A tryptophan, the largest of the aromatic side chains, sits on a β-strand of the target, an acylphosphatase from Chitinophagaceae. The binder is a 115-residue nanobody. Every structure and binding outcome described here is computed rather than measured.

Target sequence: MTTTHLLISGKVQGVFYRISAKKMADQLGVKGWIRNTPDGNVEALLQGDQDIINRFIAWCKKGPDGAQVSSVQVATKDNTALLTAASFEIVS

Starting nanobody: EVQLVESGGGLVQAGESLRLSCAASGSTSNIKIYGWYRQPPGKQREGVAAIFISGGTQYAESVKGRFAISKANAKNTVYLQMNSLRPEDTAVYYCKVFTSSGSYWGQGTQVTVSS

This is the structural model for those sequences.
């Protein structure tokens, strides 16, 4: 179980990014959360097996059709759980 | 290269409050997450609360509604307000920071809650 913190930049708000990300996370079994940030970007915390997290990150670099993703930064990564999550949630 | 100093622990009675502080110094510019963990007697260290660079927060279920994490960015300090304390909250509380280059732990502060 690893915890990965992502900062996602680009045209990523108002393009169904968070809803699409939740769909992907649910399909892959990624737990955690995703939110829009006040500066116009997206932040996510991912919990799961490293292989599944890597697949989710690969999706994040493309996003849904309306998005223009400039970068996906792995801001932190830790081999311990930060906190246990039951699902992947969109938070405001 | 980040140093963390926790303070504010002590002995209190059930139902009372404590506020823990964690002051970060050194190479603090890349801190992305501040976390509080605790280790109850004879148990593994567990996550309690976290605050993210974006301002988002996350709590362990056992402390939701009773504990509140906050930070003062100008002071590189994170706080844990612990209300309605219970004997089961007795633990050594640790501050942890996650940076782009690694994570760092504080030395811990003892919180003891008696009935």
């Amino acid at each position: 179980m690893t915890t990965t913190h992502l900062l996602i930049s680009g045209k990523v708000q108002g393009v169904f990014y968070r809803i699409s990300a939740k769909k992907m996370a649910d399909q892959l079994g990624v737990k955690g959360w995703i939110r829009n940030t006040p500066d116009g970007n997206v932040e996510a915390l991912l919990q799961g097996d490293q292989d599944i997290i890597n697949r989710f990150i690969a999706w994040c670099k493309k996003g849904p059709d309306g998005a223009q993703v400039s970068s996906v930064q792995v801001a932190t990564k830790d081999n311990t759980a930060l906190l246990t999550a039951a699902s992947f949630e969109i938070v405001s | 290269e980040v140093q963390l100093v926790e303070s504010g622990g002590g002995l209190v009675q059930a139902g009372e409050s404590l506020r823990l502080s964690c002051a970060a110094s050194g190479s603090t510019s890349n801190i992305k997450i501040y976390g509080w963990y605790r280790q109850p007697p004879g148990k593994q260290r567990e996550g309690v609360a976290a605050i993210f660079i974006s301002g988002g927060t996350q709590y362990a279920e056992s402390v939701k509604g009773r504990f509140a994490i906050s930070k003062a960015n100008a002071k590189n300090t994170v706080y844990l307000q612990m209300n309605s304390l219970r004997p089961e909250d007795t633990a050594v509380y640790y501050c942890k920071v996650f940076t782009s280059s690694g994570s760092y732990w504080g030395q811990g502060t003892q919180v003891t809650v008696s009935s």

Numbering is sequential along each chain and follows no antibody scheme. Each step makes substitutions in the baseline, the best nanobody so far. The starting design has no reliably predicted position on the target.

## Step 1: positions 59, 96 and 100

Should arginine be adopted in place of both Tyr59 and Lys96, with glycine in place of Ser100, the target is predicted to be held more weakly. Neither version docks convincingly, so contacts cannot explain the effect of these CDR2 and CDR3 changes.

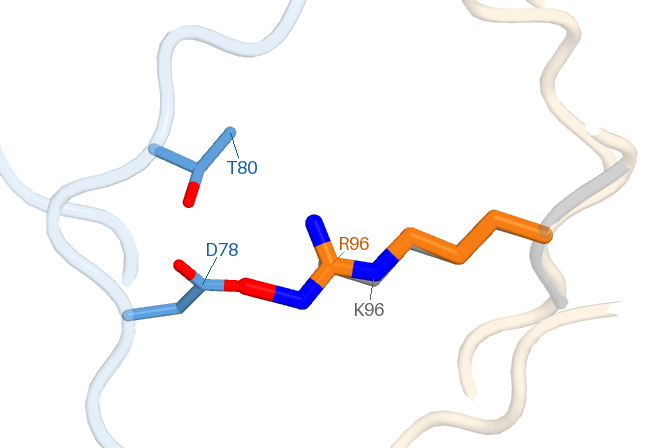
Arginine (orange, new) in place of Lys96 (gray, old), with target Asp78 and Thr80 (blue) and the old binder overlaid on the new pose. Throughout, dashed lines are the polar contacts of just the one model drawn; the discussion ignores those that don't recur across predictions.

## Step 2: positions 54 and 100

Glutamine in place of Ser54, with alanine in place of Ser100, weakens predicted binding. Both loops lose a hydroxyl, but the pose remains too uncertain to assign it a partner.

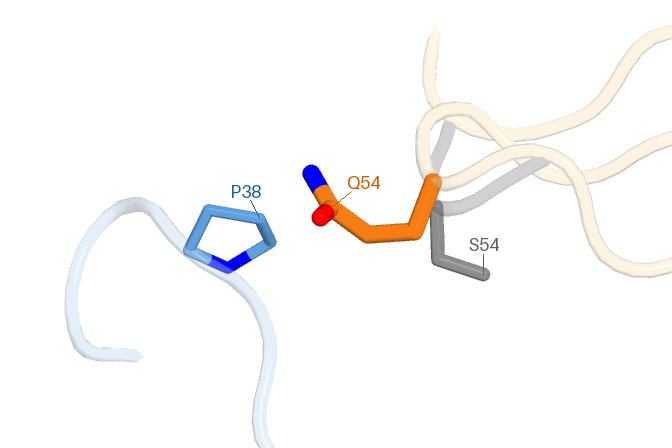
Glutamine in place of Ser54, overlaid near target Pro38.

## Step 3: positions 99 and 100

For valine in place of Thr99 and tyrosine in place of Ser100, the computed change in binding is a decrease. The added hydrophobic surface in CDR3 yields no defined interface.

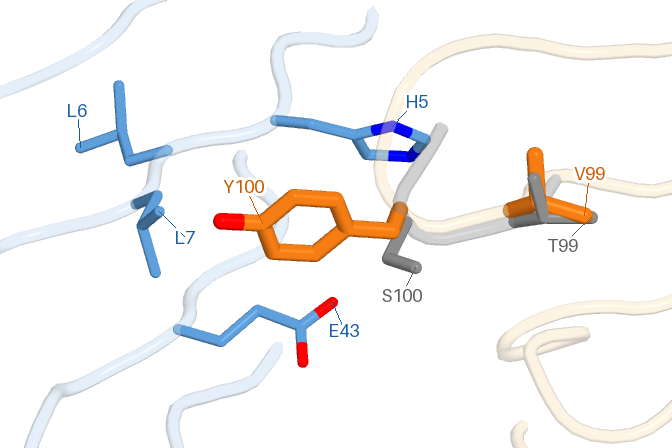
Valine and tyrosine in place of Thr99 and Ser100, overlaid near target His5, Leu7 and Glu43.

## Step 4: positions 54 and 99

Grafting aspartate in place of Ser54 and glutamate in place of Thr99 onto the baseline loosens its modelled grip. The loops become more acidic, and their placement stays unresolved.

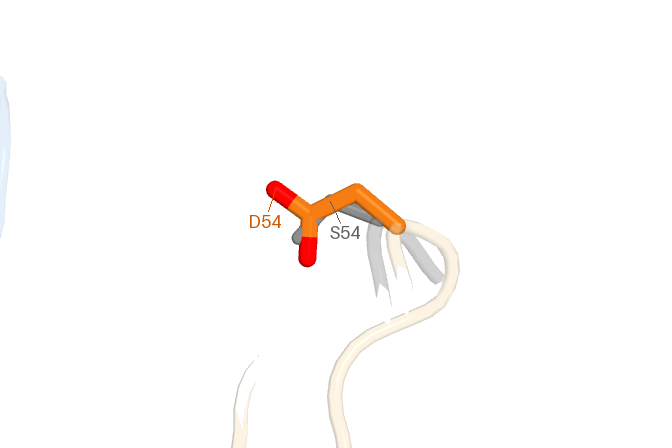
Aspartate in place of Ser54, overlaid with no target residue near enough to draw.

## Step 5: positions 58 and 100

Phenylalanine goes in place of Gln58 and tyrosine in place of Ser100. Predicted affinity worsens. Neither aromatic ring finds a dependable partner.

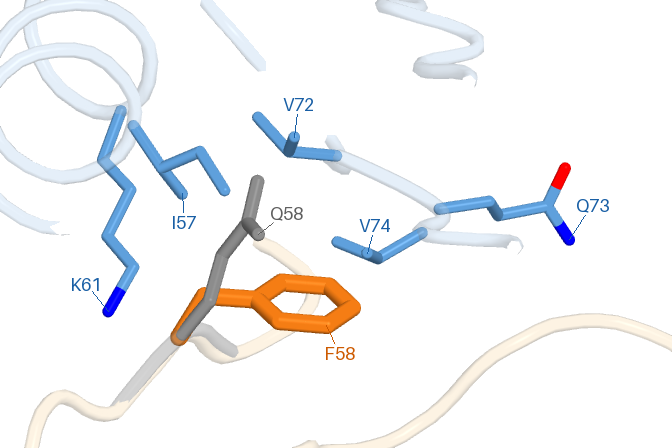
Phenylalanine in place of Gln58, overlaid near target Ile57, Lys61 and Val72 to Val74.

## Step 6: positions 52 and 58

Should glutamine be adopted in place of Phe52 and methionine in place of Gln58, the target is expected to be held more weakly. This CDR2 pair also gives no interpretable pose, and the starting design remains the baseline.

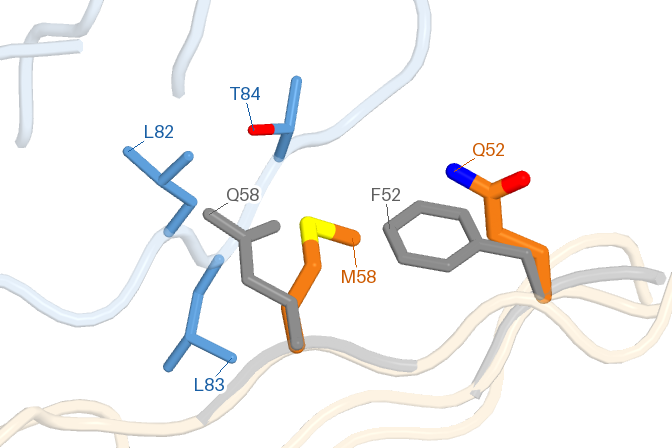
Glutamine and methionine in place of Phe52 and Gln58, overlaid near target Leu82, Leu83 and Thr84.

## Step 7: positions 32, 33 and 98

Arginine in place of Lys32, valine in place of Ile33 and leucine in place of Phe98 together improve predicted binding, and a well-defined pose appears.

In CDR1, Arg32 lies against target His5 and Trp33 and forms a salt bridge with target Glu43, despite the like charge of target Arg35 nearby. Val33 meets target Leu45 and Leu82, a natural pairing of aliphatic side chains. In CDR3, Leu98 rests on target Thr3 and Asp78. Arginine's flat, charged end plausibly suits a patch of rings beside a carboxylate, although the gain cannot be assigned to one substitution. All three enter the baseline.

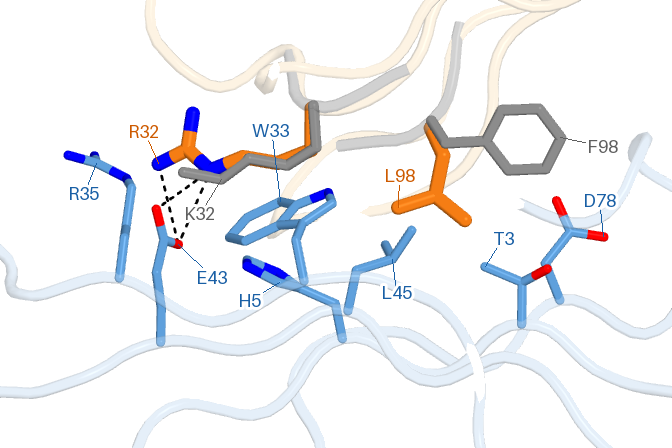
Arginine and leucine in place of Lys32 and Phe98, overlaid near target Thr3, His5, Trp33, Glu43 and Asp78.

## Step 8: positions 33 and 50

For threonine in place of Val33 and phenylalanine in place of Ala50, the computed change in binding is a large decrease. The defined pose is lost. Threonine brings a hydroxyl to where valine meets target Leu45 and Leu82, while phenylalanine adds a ring where alanine only grazes target Leu83. Misplaced polarity or crowding could be responsible, and neither substitution is kept.

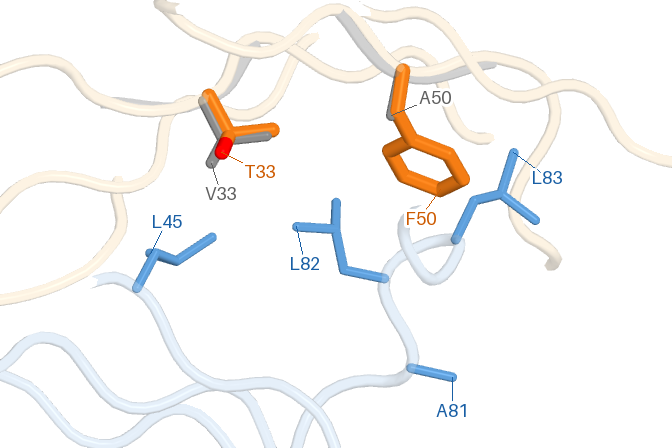
Threonine and phenylalanine in place of Val33 and Ala50, laid onto the earlier pose near target Leu45, Leu82 and Leu83.

## Step 9: positions 34 and 52

Grafting tryptophan in place of Tyr34 and tyrosine in place of Phe52 onto the baseline improves its modelled grip. Binder position 34 makes no consistent target contact in either form. The ring at 52 keeps target Leu45 and exchanges target Ala85 for Trp33, a broader surface that may suit it better. Elsewhere, binder Arg32 gains contact with target Ala75, and binder Ala50 with target Leu82. Both substitutions are carried forward.

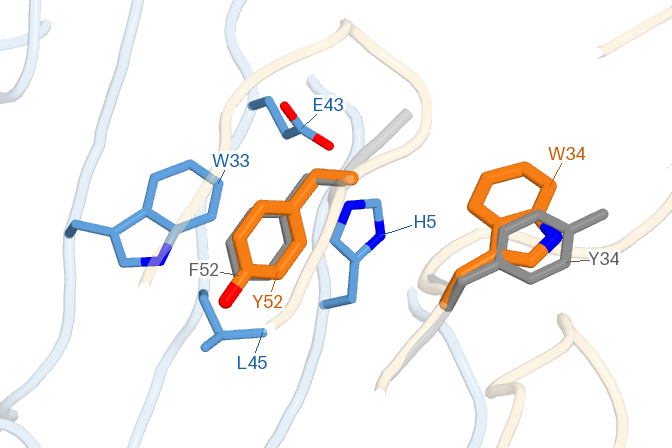
Tryptophan and tyrosine in place of Tyr34 and Phe52, overlaid near target His5, Trp33, Glu43 and Leu45.

## Step 10: position 100

Threonine goes in place of Ser100. Predicted affinity worsens. Serine makes a backbone hydrogen bond to target Thr76, whereas threonine only brushes target Val74, Ala75 and Thr76. The lost bond may matter in this baseline, which keeps its serine.

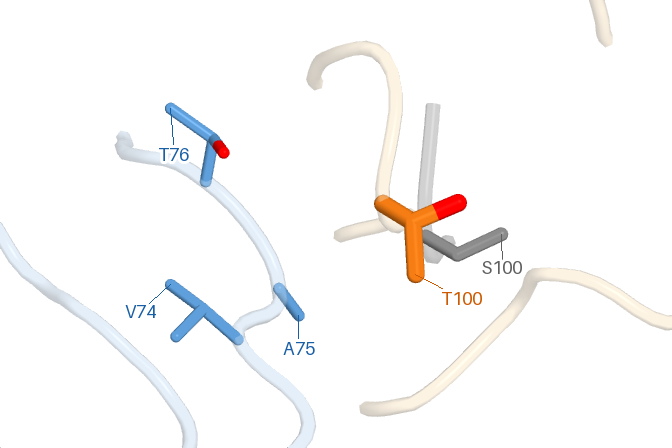
Threonine in place of Ser100, with target Val74, Ala75 and Thr76.

## Step 11: positions 55, 56 and 59

Should aspartate be adopted in place of Gly55, tyrosine in place of Gly56 and arginine in place of Tyr59, the target is predicted to be held far more tightly.

Both CDR2 glycines merely skim target Arg35, whereas Tyr56 lies against target Trp33, Arg35 and Val91. Asp55 has no lasting contact, and position 59 stays at the fringe of target Leu83. Binder Thr99 gains a backbone-to-backbone hydrogen bond with target Thr76, while binder Ser54 loses its packing against target Thr37. A tyrosine ring can pack against both indole and guanidinium groups, which offers a plausible explanation, but its contribution is not isolated. All three substitutions join the baseline.

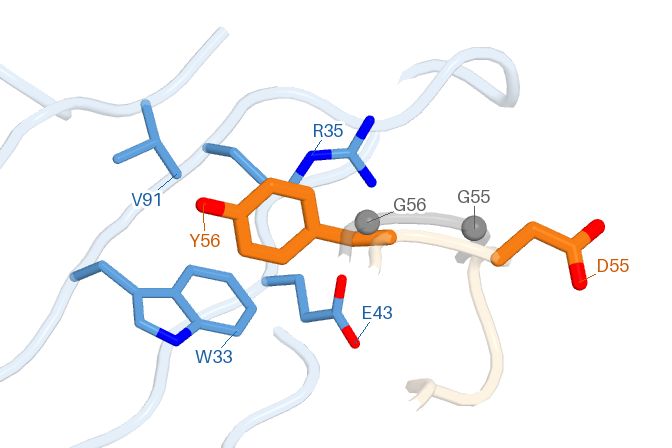
Aspartate and tyrosine in place of Gly55 and Gly56, with target Trp33, Arg35, Glu43 and Val91.

## Step 12: positions 32, 34 and 52

Lysine in place of Arg32, tyrosine in place of Trp34 and phenylalanine in place of Tyr52 together weaken predicted binding greatly.

Arg32 hydrogen-bonds to target His5 and packs against it and target Leu7, Gln73 and Ala75. Lysine hydrogen-bonds to Gln73 instead and gives up Leu7. Contacts at binder positions 34 and 52 are unchanged. Farther away, framework Tyr37 loses its packing against target Ala81 and its hydrogen bond to the target Leu82 backbone, and binder Thr99 loses its bond to target Thr76. These losses suggest a wider shift in how the nanobody sits. The baseline stands.

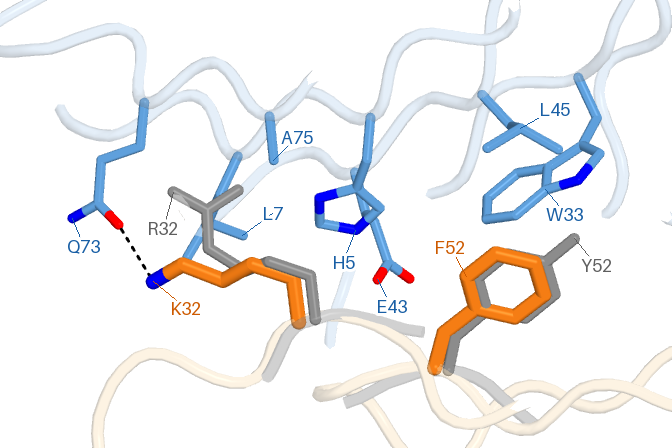
Lysine and phenylalanine in place of Arg32 and Tyr52, with target His5, Leu7, Trp33, Leu45 and Gln73.

## Step 13: position 32

For tyrosine in place of Arg32, the computed change in binding is a decrease. Tyrosine reaches target Leu7 and hydrogen-bonds to target Gln73 but leaves target His5 and Ala75. Binder Tyr37 and Thr99 suffer the same losses as in step 12. This single substitution suggests that arginine helps seat the wider interface, and it is retained.

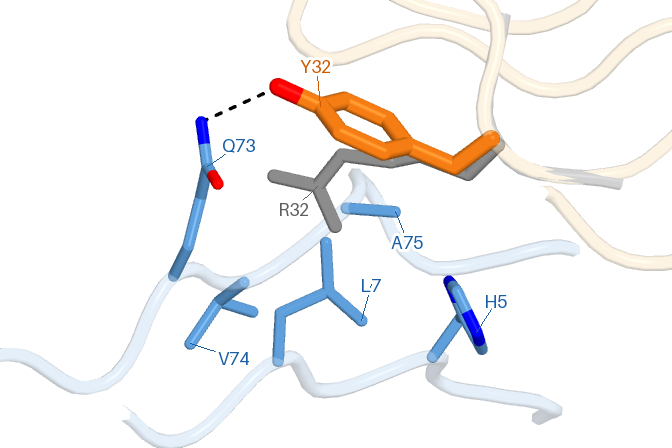
Tyrosine in place of Arg32, with target His5, Leu7, Gln73 and Ala75.

## Step 14: position 100

Grafting threonine in place of Ser100 onto the current baseline improves its modelled grip. As in step 10, the backbone hydrogen bond to target Thr76 gives way to glancing contacts. This time binder Leu98 gains packing against Thr76, and binder Arg32 moves its hydrogen bond from target His5 to Gln73, against which it no longer packs.

One possible reason for the reversal is that binder Thr99, bonded to target Thr76 since step 11, now holds CDR3 without its neighbour's help. Threonine is carried forward.

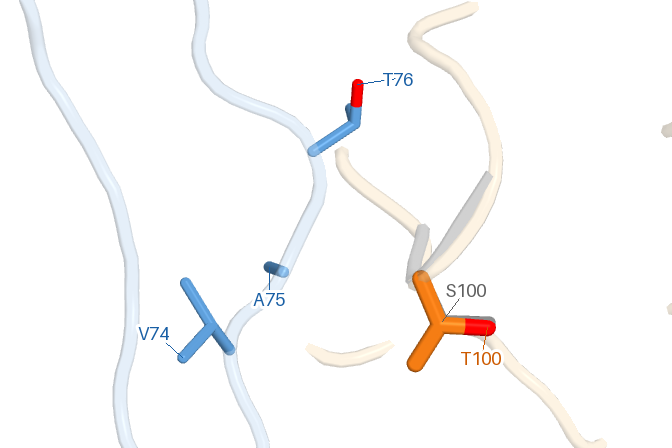
Threonine in place of Ser100, with target Val74, Ala75 and Thr76.

## Step 15: position 102

Threonine goes in place of Gly102. Predicted affinity worsens sharply. Either residue only grazes target Thr76, and binder Tyr52 even gains contact with target His5, so the contacts do not explain the loss. CDR3 may need a backbone shape that glycine adopts more easily than a β-branched residue. Glycine stays.

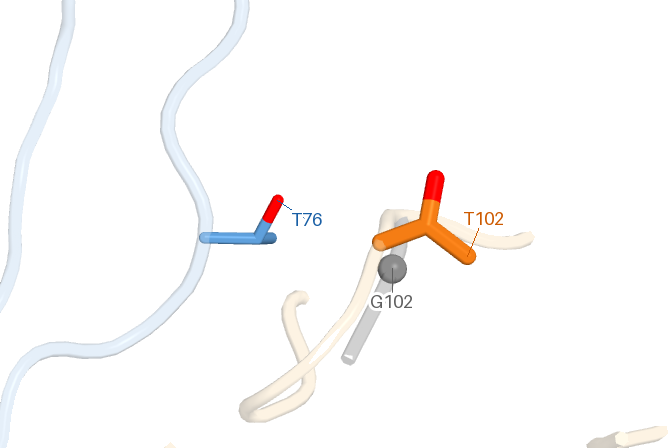
Threonine in place of Gly102, with target Thr76.

## Step 16: positions 52 and 100

Should phenylalanine be adopted in place of Tyr52 and isoleucine in place of Thr100, the target is expected to be held far more weakly.

Phe52 keeps target Trp33 and Leu45 and adds His5, while binder Ile100 and Gly102 gain backbone hydrogen bonds to target Thr76. However, binder Tyr37 loses its bond to the target Leu82 backbone, binder Ile53 leaves target Leu7, and binder Ser103 loses its bond to target Asp78. These losses appear to outweigh the gains, and the pair is not adopted.

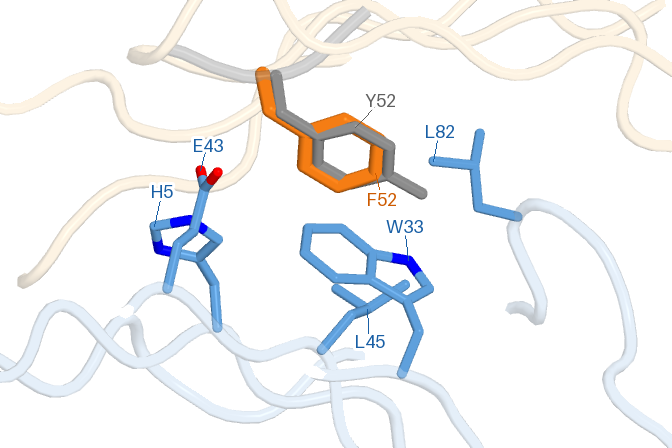
Phenylalanine in place of Tyr52, with target His5, Trp33, Leu45 and Leu82.

## The final design

The baseline from step 14 is the best overall and is predicted to bind far better than the start. It carries Arg32, Val33, Trp34, Tyr52, Asp55, Tyr56, Arg59, Leu98 and Thr100.

Final nanobody: EVQLVESGGGLVQAGESLRLSCAASGSTSNIRVWGWYRQPPGKQREGVAAIYISDYTQRAESVKGRFAISKANAKNTVYLQMNSLRPEDTAVYYCKVLTTSGSYWGQGTQVTVSS

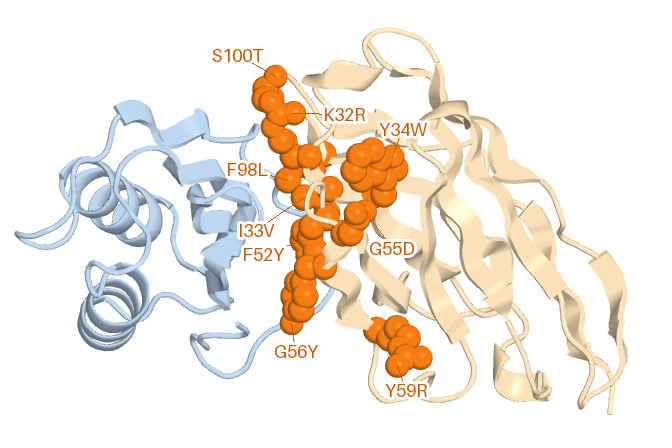
The final complex, with the target pale blue, the binder pale orange and the substituted side chains as orange spheres.

## What the target favors

The predictions favor tyrosines at binder positions 52 and 56, both against target Trp33, with the first also meeting target Leu45 and the second target Arg35 and Val91. At binder position 32 they favor arginine, lying on target His5 and bonding to Gln73. Aliphatic side chains complete this packing: binder Val33, Ala50, Ile53 and Leu98 meet target His5, Leu82, Leu7 and Ala75, respectively.

The favored pose also uses polar residues present from the start. Binder Ser54 bonds to target Arg35 and Glu43, binder Gln58 to target Trp33, and binder Lys96 and Ser103 to target Asp78. The binder's Thr99 backbone pairs with target Thr76. Framework Tyr37 and Trp105 cover the target loop around Thr80, and loss of the Tyr37 bond to target Leu82 repeatedly accompanies weaker predicted binding.

In the binder, the predictions disfavor tyrosine at 32, threonine in place of Gly102, and threonine at 33 combined with phenylalanine at 50. Both returns to phenylalanine at 52 fare much worse, although neither isolates that change. Threonine at 100 is favored only in the later baseline, so its value depends on the surrounding interface.